# Mutations in a nanobody against a SLAP domain-containing protein

A glutamate that pairs with two nanobody arginines at once marks the site on this target, a SLAP domain-containing protein from Bacillaceae. It lies on a helix that forms most of the site, alongside the target's N-terminal segment. All structures and binding effects described here are computed, and none is measured.

Target sequence: MQQLRFEDAWERTLADEDRAEIIRLFSEYTGSGERFIPVRIAVNHQGDLLVTVIVQNTSTGFSEFKNKQLVYEEAEELVAKHIFSIDQLHLPPETSMPWTLIFPPRTIQKNPQLNGLLRELKG

Starting nanobody (VHH): DVQLQESGGGLVQAGGSLRLSCAASGSISGLYYLGWWRQAPGKEREFVARISNNGDTRLADSVKGRFTISIDSAENTLALQMNRLKPEDTAVYYCFAVNNVAYWGQGTQVTVSS

Computed backbone of the complex, before any changes:
């Protein structure tokens, strides 16, 4: 059955309110089969787009997170696209973990409205 | 390290009622949520209901008005009262609890005949 894990630095630093929200979202959406459960979207002072999700491996095998091309879309229109390799997202079977995916300003093609969804492009 | 054990499943005719119970071994005071998920054959798991450590509840739209979730902290038990059951409610029901770690029961079968 699906498990929730926090990466070590997240365990030490996550504010109580953010932890509670992640646990709530996991408790309600983990069975959906979605790769990414939305948590929060923000832009920082440097113009980075910060997309916080719960990443799910819903399979019975280990999942690698290498050379994954991710898109952030709003109303089915591309806003940002970037390639990610994240060792911490090497997830055991049936494991979910929160993570913030950072799209640098150069990868952002439209002004974000902060209401979009993350998706993986195949290939 | 909480262990969860479901009981109360069985066969019932449509329109009937069942009450599921989930006994927790270990303290539930540190848990954020307890709840129920279900899975029918060939379908994805479906959220049914959850209750927070301060008593806030949420039910799936498909069961709202028919099911009630409750917790007895003194007995370390979670309950799901299921009324006006439909054949579509047929599934294995899993007890679920979470803090930084998720805990799952082994499931109890509910079968609703027409």
């Amino acid at each position: 059955m699906q498990q929730l894990r926090f990466e070590d630095a997240w365990e030490r630093t996550l504010a109580d309110e953010d932890r509670a929200e992640i646990i709530r979202l996991f408790s309600e959406y983990t069975g959906s089969g979605e790769r990414f459960i939305p948590v929060r979207i923000a832009v920082n002072h440097q113009g980075d787009l910060l997309v916080t999700v719960i990443v799910q491996n819903t399979s019975t095998g280990f999942s690698e997170f290498k050379n994954k091309q991710l898109v952030y879309e709003e109303a089915e229109e591309l806003v940002a696209k970037h390639i990610f390799s994240i060792d911490q997202l090497h997830l055991p079977p049936e494991t979910s973990m929160p993570w913030t995916l950072i799209f640098p300003p150069r990868t952002i093609q439209k002004n974000p409205q902060l209401n979009g969804l993350l998706r993986e492009l195949k290939g | 390290d909480v262990q969860l054990q479901e009981s109360g499943g069985g066969l019932v005719q449509a329109g009937g009622s069942l009450r599921l119970s989930c006994a927790a071994s270990g303290s539930i005071s540190g848990l954020y949520y307890l709840g129920w998920w279900r899975q029918a054959p060939g379908k994805e798991r479906e959220f049914v209901a959850r209750i927070s450590n301060n008593g806030d509840t949420r039910l799936a739209d498909s069961v709202k008005g028919r099911f009630t979730i409750s917790i007895d902290s003194a007995e370390n038990t979670l309950a799901l009262q299921m009324n006006r059951l439909k054949p579509e409610d047929t599934a294995v029901y899993y007890c679920f609890a979470v803090n930084n770690v998720a805990y799952w029961g082994q499931g109890t079968q509910v079968t609703v005949s027409s």

Numbering is sequential along each chain and follows no antibody scheme. The glutamate is target Glu28, and its partners are Arg50 and Arg58 in CDR2, the second of the binder's three variable loops. Each candidate is made from the incumbent, the best design so far, and compared with it.

## Tyrosine 32 to tryptophan, asparagine 100 to threonine

Tryptophan replaces Tyr32 in CDR1, which rests on target Ala20 and Ile23. Threonine replaces Asn100 in CDR3, which contacts target Phe6 and hydrogen bonds to Arg19. Predicted affinity falls, and the starting design stays. No reliable pose emerges to show which mutation is responsible.

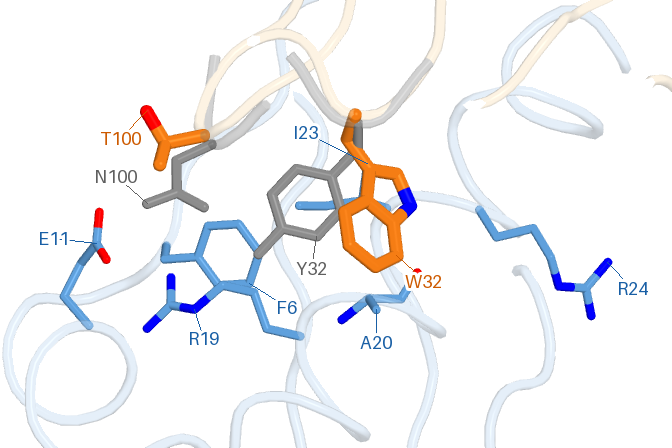
Tyrosine 32 to tryptophan and asparagine 100 to threonine on the earlier pose, with old side chains gray, new ones orange and target residues, including Phe6, Arg19 and Ile23, blue. Only one of the repeated predictions is pictured each time, with dashes for its possible hydrogen bonds; the text counts only contacts that most of the models share.

## Tyrosine 32 to glycine, arginine 50 to lysine

Glycine removes the Tyr32 ring from target Ala20 and Ile23, while lysine replaces Arg50, which bridges to target Glu28 near the like-charged Arg24. The candidate comes out behind in the prediction. Its placement is uncertain, and either mutation could account for the loss.

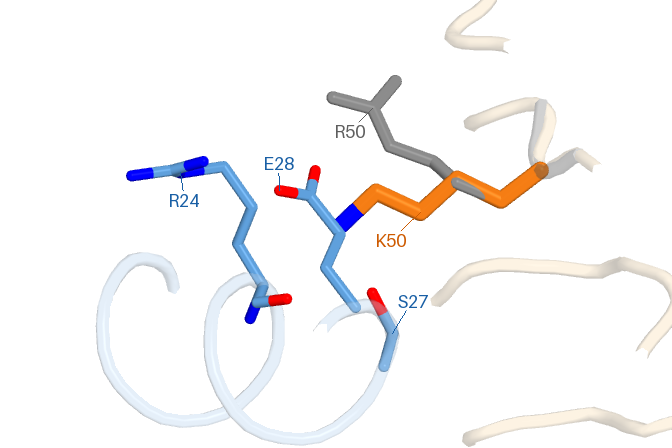
Arginine 50 to lysine on the earlier pose, beside target Arg24, Ser27 and Glu28.

## Leucine 31 to phenylalanine, tyrosine 32 to glutamate

In CDR1, Leu31, with no lasting target contact, becomes phenylalanine, and Tyr32, against target Ala20 and Ile23, becomes glutamate. The pair outperforms in silico and is carried forward. Phe31 makes no lasting contact either, Glu32 touches target Ile23, and binder Ala102 loses target Gln3. The acid may suit the nearby target Arg19, but no salt bridge appears in this model and the contacts do not explain the gain.

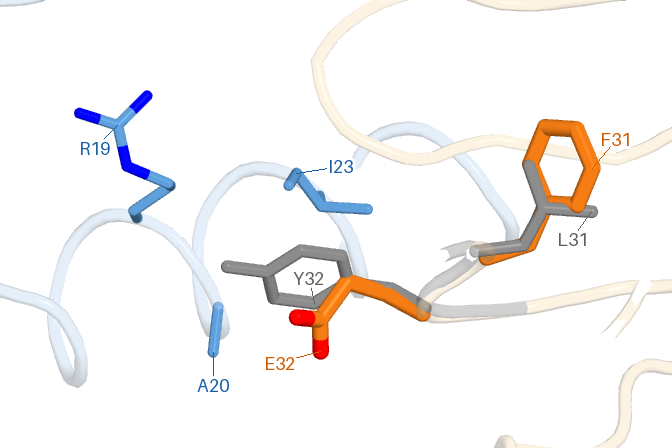
Leucine 31 to phenylalanine and tyrosine 32 to glutamate, with target Arg19, Ala20 and Ile23.

## Valine 98 to alanine

Val98 in CDR3, which lies against target Ile23 and Phe26, is trimmed to alanine. Predicted affinity is about unchanged, and valine stays. Ala98 loses both contacts while binder Arg50 gains one with target Arg24, so the valine's packing seems modest in value or readily offset.

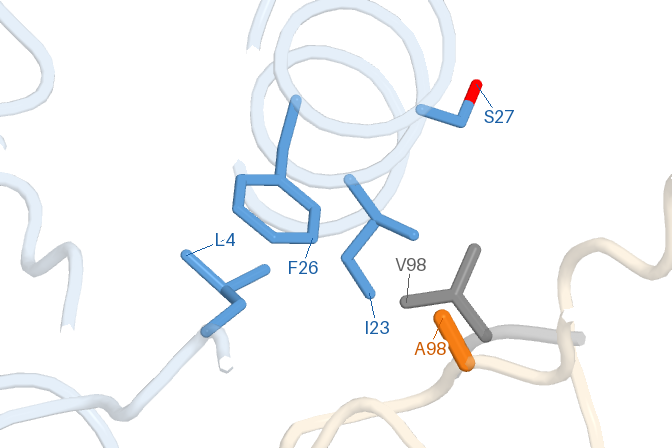
Valine 98 to alanine, with target Ile23 and Phe26.

## Phenylalanine 96 to tyrosine

This mutation adds a hydroxyl to Phe96, which meets target Ser27 from the base of CDR3. The calculation strongly disfavors it. No dependable pose results, though one possibility is that the hydroxyl is awkward to fit against the helix.

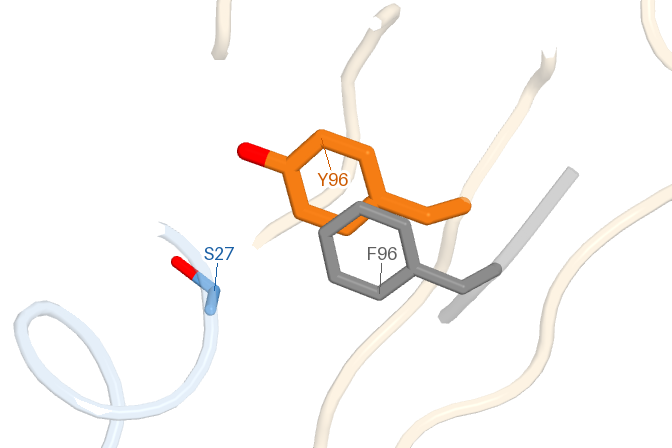
Phenylalanine 96 to tyrosine, beside target Ser27.

## Valine 98 to methionine

A longer, flexible methionine replaces binder Val98 against target Ile23 and Phe26. Predicted affinity falls sharply, and the binder cannot be placed reliably. Since alanine is tolerated, limited room is a plausible reason.

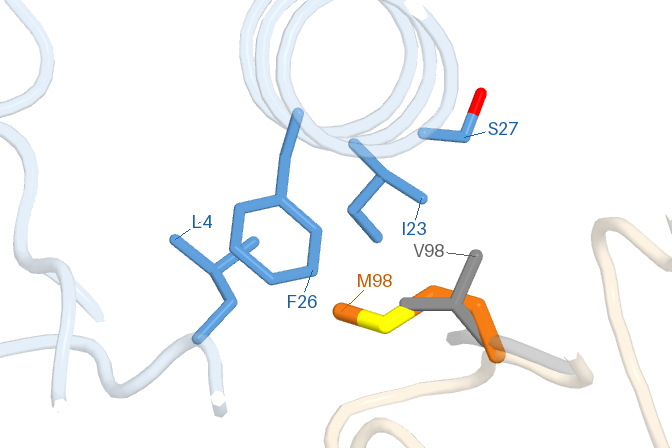
Valine 98 to methionine, with target Leu4, Ile23 and Phe26.

## Glutamate 32 to phenylalanine, valine 101 to serine

Binder Glu32, on target Ile23, becomes phenylalanine, and CDR3's Val101, which grazes target Gln3 and Leu4, becomes serine. The candidate scores far below the incumbent and has no settled pose. This fits a preference for an acid over a ring at position 32, although the serine could equally be responsible.

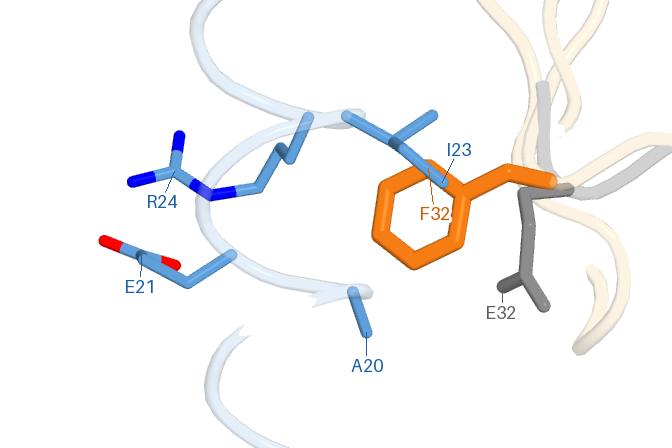
Glutamate 32 to phenylalanine on the earlier pose, with target Ala20, Glu21, Ile23 and Arg24.

## Glycine 30 to serine

Serine adds a small side chain at Gly30 in CDR1, which has no consistent target contact. The two designs come out about level in the prediction, and glycine stays. Ser30 also sits off the target, probably explaining the indifference, though binder Ala102 regains target Gln3.

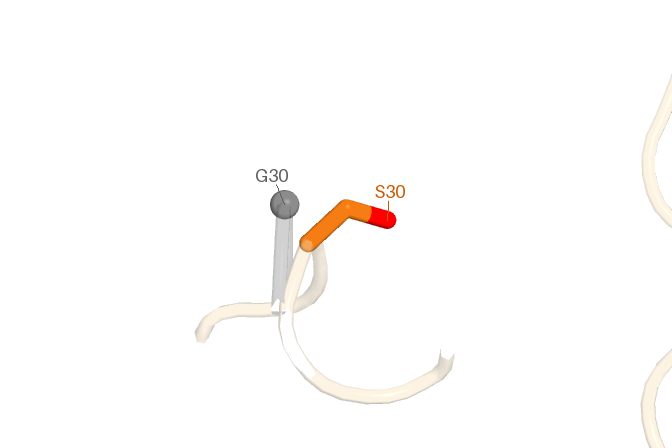
Glycine 30 to serine, with no target residue near enough to draw.

## Asparagine 54 to aspartate, valine 101 to tyrosine

Asn54 in CDR2, without a steady partner, becomes aspartate, and binder Val101, brushing target Gln3 and Leu4, becomes tyrosine. Predicted affinity rises, and both mutations join the incumbent. Asp54 remains unengaged and Tyr101 only skims target Leu4, so the contacts leave the gain unexplained.

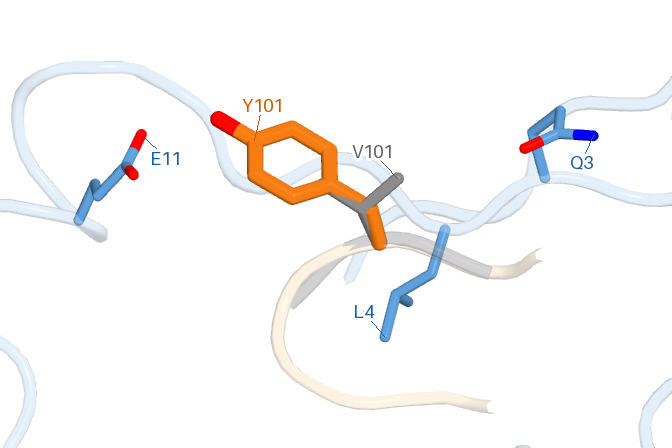
Valine 101 to tyrosine, with target Gln3, Leu4 and Glu11.

## Arginine 58 to serine, tyrosine 101 to phenylalanine

Serine replaces binder Arg58, which forms a salt bridge with target Glu28, and Tyr101, at the edge of target Leu4, loses its hydroxyl. The candidate underperforms badly in silico, with no trustworthy pose. Serine cannot supply the ion pair, which is the likelier cause, but the mutations are not tested apart.

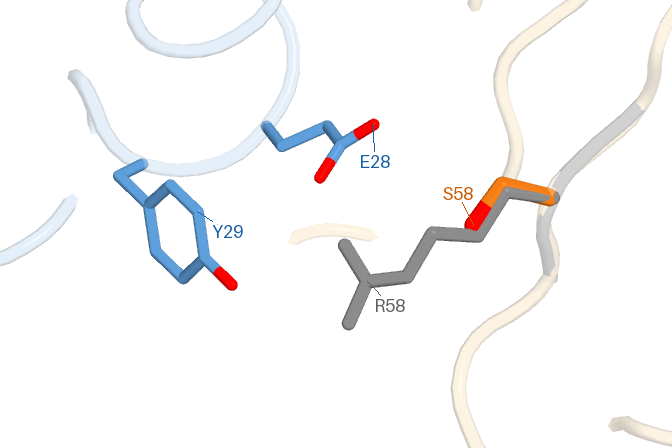
Arginine 58 to serine on the earlier pose, beside target Glu28 and Tyr29.

## Phenylalanine 96 to leucine, alanine 102 to leucine

Two CDR3 residues become leucine: Phe96, against target Ser27, and Ala102, against target Phe26. The result comes out far behind in the prediction, and its geometry is uncertain. Losing a flat ring at one position or crowding the other could be the cause.

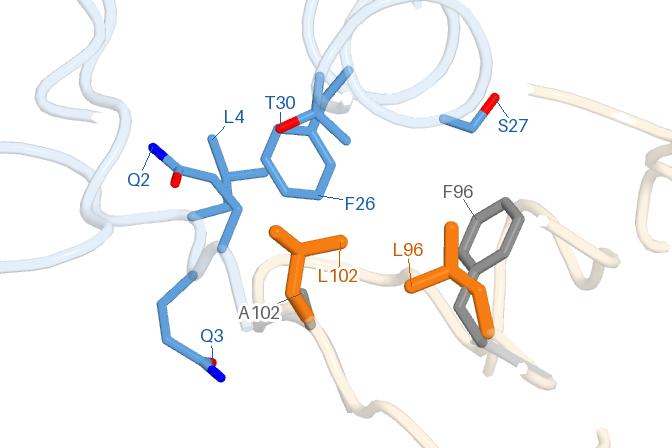
Phenylalanine 96 to leucine and alanine 102 to leucine on the earlier pose, with target Gln3, Phe26 and Ser27.

## Arginine 50 to lysine, asparagine 99 to glutamate

Binder Arg50, paired with target Glu28, becomes lysine, and CDR3's Asn99, lightly touching target Leu4 and Ile23, becomes glutamate. Predicted affinity falls steeply, and no clear pose is found. Lysine keeps the charge but lacks arginine's flat, hydrogen-bonding head, while the glutamate brings charge near nonpolar residues. Either may hurt.

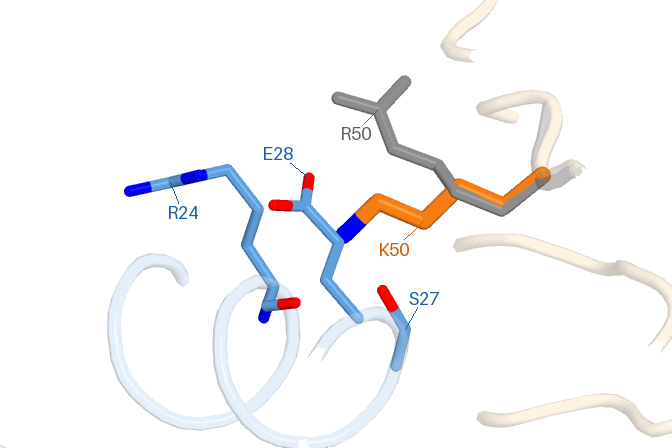
Arginine 50 to lysine on the earlier pose, with target Arg24, Ser27 and Glu28.

## Tyrosine 33 to histidine, asparagine 100 to alanine

Histidine replaces Tyr33 in CDR1, which spans target Ile23, Arg24 and Ser27, and alanine replaces binder Asn100, hydrogen bonded to target Arg19. The pair is heavily disfavored by the calculation and lacks a reliable pose. Alanine's side chain cannot make that bond, which may matter, while the histidine's share is unknown.

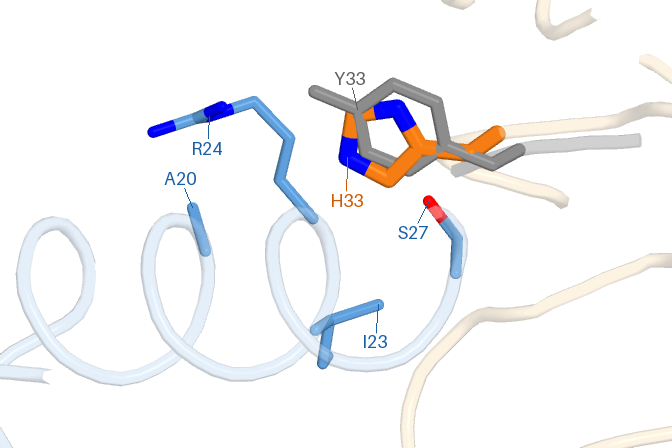
Tyrosine 33 to histidine, with target Ile23, Arg24 and Ser27.

## Phenylalanine 96 to tyrosine, alongside Asp54 and Tyr101

Binder Phe96, still against target Ser27, becomes tyrosine again, now in the updated incumbent. The candidate scores below it. Tyr96 keeps the contact and adds a hydrogen bond to the Ser27 backbone. A new bond may not repay the cost of fitting a hydroxyl and stripping it of water, which would explain both tyrosine results.

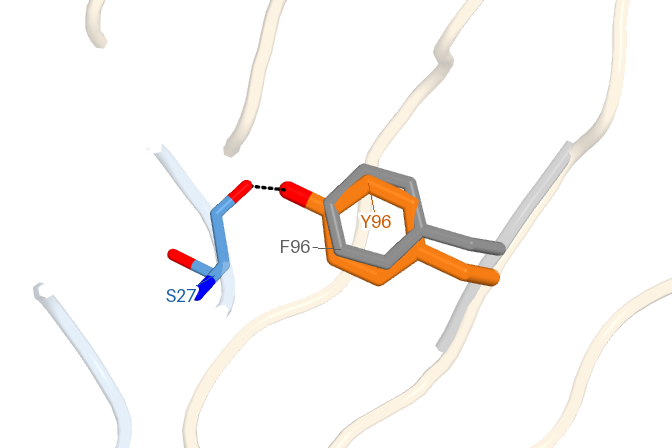
Phenylalanine 96 to tyrosine, next to target Ser27.

## Asparagine 99 to tryptophan, alanine 102 to leucine

Tryptophan replaces binder Asn99, which just reaches target Leu4 and Ile23, and leucine replaces Ala102 against target Phe26. Predicted affinity falls a long way. The pose is unresolved, but the added bulk may crowd CDR3, and both candidates carrying Leu102 fare poorly.

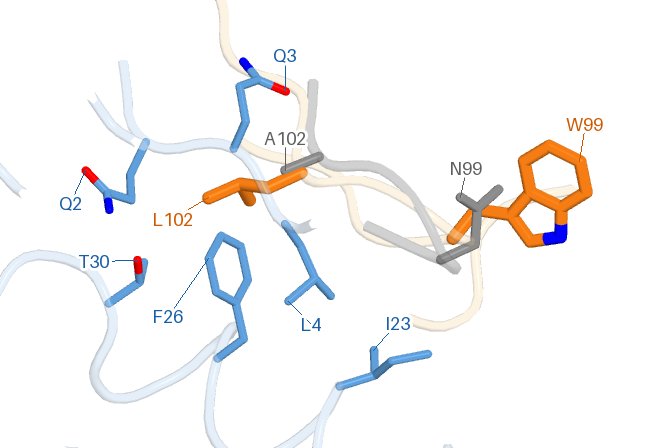
Asparagine 99 to tryptophan and alanine 102 to leucine on the earlier pose, with target Leu4, Ile23 and Phe26.

## Tyrosine 33 to asparagine

A small amide replaces the ring of binder Tyr33, which lies across target Ile23, Arg24 and Ser27. The candidate comes out far ahead in the prediction and becomes the incumbent. Asn33 still contacts Ile23 and Ser27, and now hydrogen bonds to Ser27. Binder Glu32 gains a salt bridge with target Arg19, and binder Arg50 rests against target Arg24 without their charges lying close. The smaller residue probably lets its neighbors settle better on the helix while adding a bond of its own.

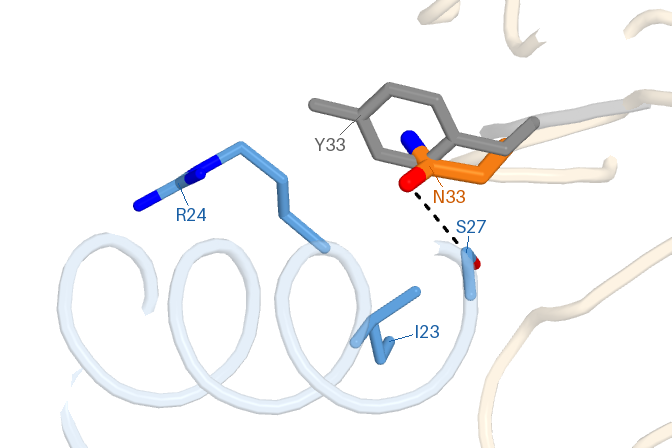
Tyrosine 33 to asparagine, with target Ile23, Arg24 and Ser27.

## Asparagine 100 to glycine

Glycine removes the side chain of binder Asn100, which now contacts target Phe6 and hydrogen bonds to Glu11 and Arg19. This candidate scores far below the incumbent. Gly100 only grazes target Leu4, Arg19 and Ile23. Binder Asn33 loses its bond to target Ser27, and the charge of Arg50 again nears target Arg24. A new backbone bond between binder Asn99 and target Arg19 does not compensate, suggesting that Asn100 helps hold the wider interface in register.

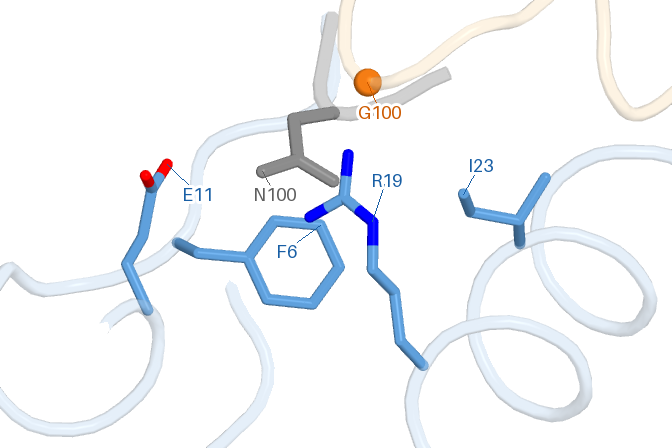
Asparagine 100 to glycine, with target Phe6, Glu11, Arg19 and Ile23.

## Arginine 50 to leucine

Nonpolar leucine replaces binder Arg50, which lies against target Arg24 and bridges to Glu28. The mutation underperforms in silico and is dropped. Leu50 makes only glancing contact with target Arg24, Ser27 and Glu28. Binder Arg58 trades its packing on Glu28 for the like-charged Arg24, and Asn33 gains a bond to that arginine's backbone. The lost salt bridge is the likely cost.

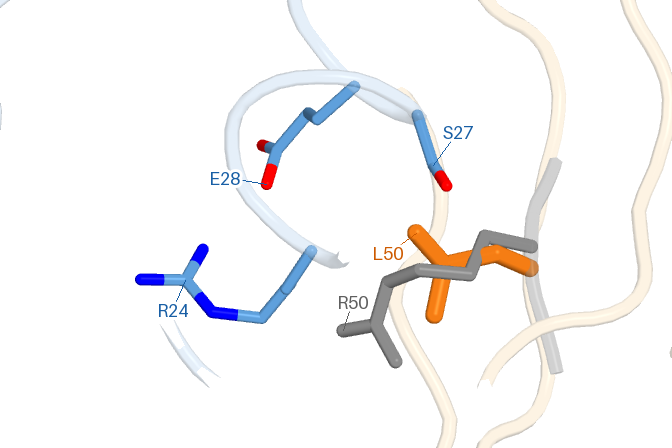
Arginine 50 to leucine, with target Arg24, Ser27 and Glu28.

## The resulting design

The best design carries leucine 31 to phenylalanine, tyrosine 32 to glutamate, tyrosine 33 to asparagine, asparagine 54 to aspartate and valine 101 to tyrosine. Its predicted affinity is far above that of the start, and its interface is modelled with confidence, with Tyr101 now against target Arg5.

Final sequence: DVQLQESGGGLVQAGGSLRLSCAASGSISGFENLGWWRQAPGKEREFVARISNDGDTRLADSVKGRFTISIDSAENTLALQMNRLKPEDTAVYYCFAVNNYAYWGQGTQVTVSS

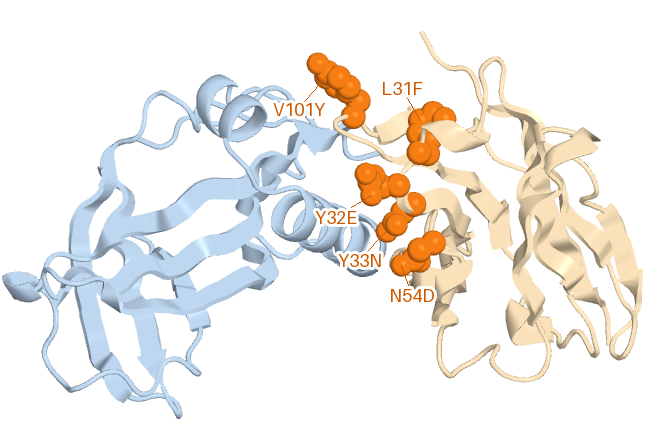
The final complex, with the target pale blue, the binder pale orange and side chains that differ from the start as orange spheres.

## What this target wants from a binder

The predictions favor matched polar partners along the target helix. The clearest cases are asparagine at binder position 33, bonding to target Ser27, and asparagine at 100, bonding to target Glu11 and Arg19. Arginines at 50 and 58 suit target Glu28, and glutamate at 32 suits target Arg19, although of these three only position 50 is tested alone.

For packing, the predictions favor phenylalanine at 96 and small side chains at 98 and probably 102, both beside target Phe26. The binder's framework also contributes in the model: Trp37 and Trp104 bond to the backbones of target Ser27 and Gln2, Phe47 meets target Glu28, and Arg45 and Tyr94 meet target Met1. These positions are never varied, and the separate worth of Phe31, Asp54 and Tyr101 is unknown.

The calculations argue against tyrosine at 33 or 96, methionine at 98, leucine at 50 and removal of the amide at 100. Less certainly, because the evidence comes from paired mutations, they disfavor aromatic rings at 32, lysine at 50, loss of the charge at 58, and larger residues at 99 or 102.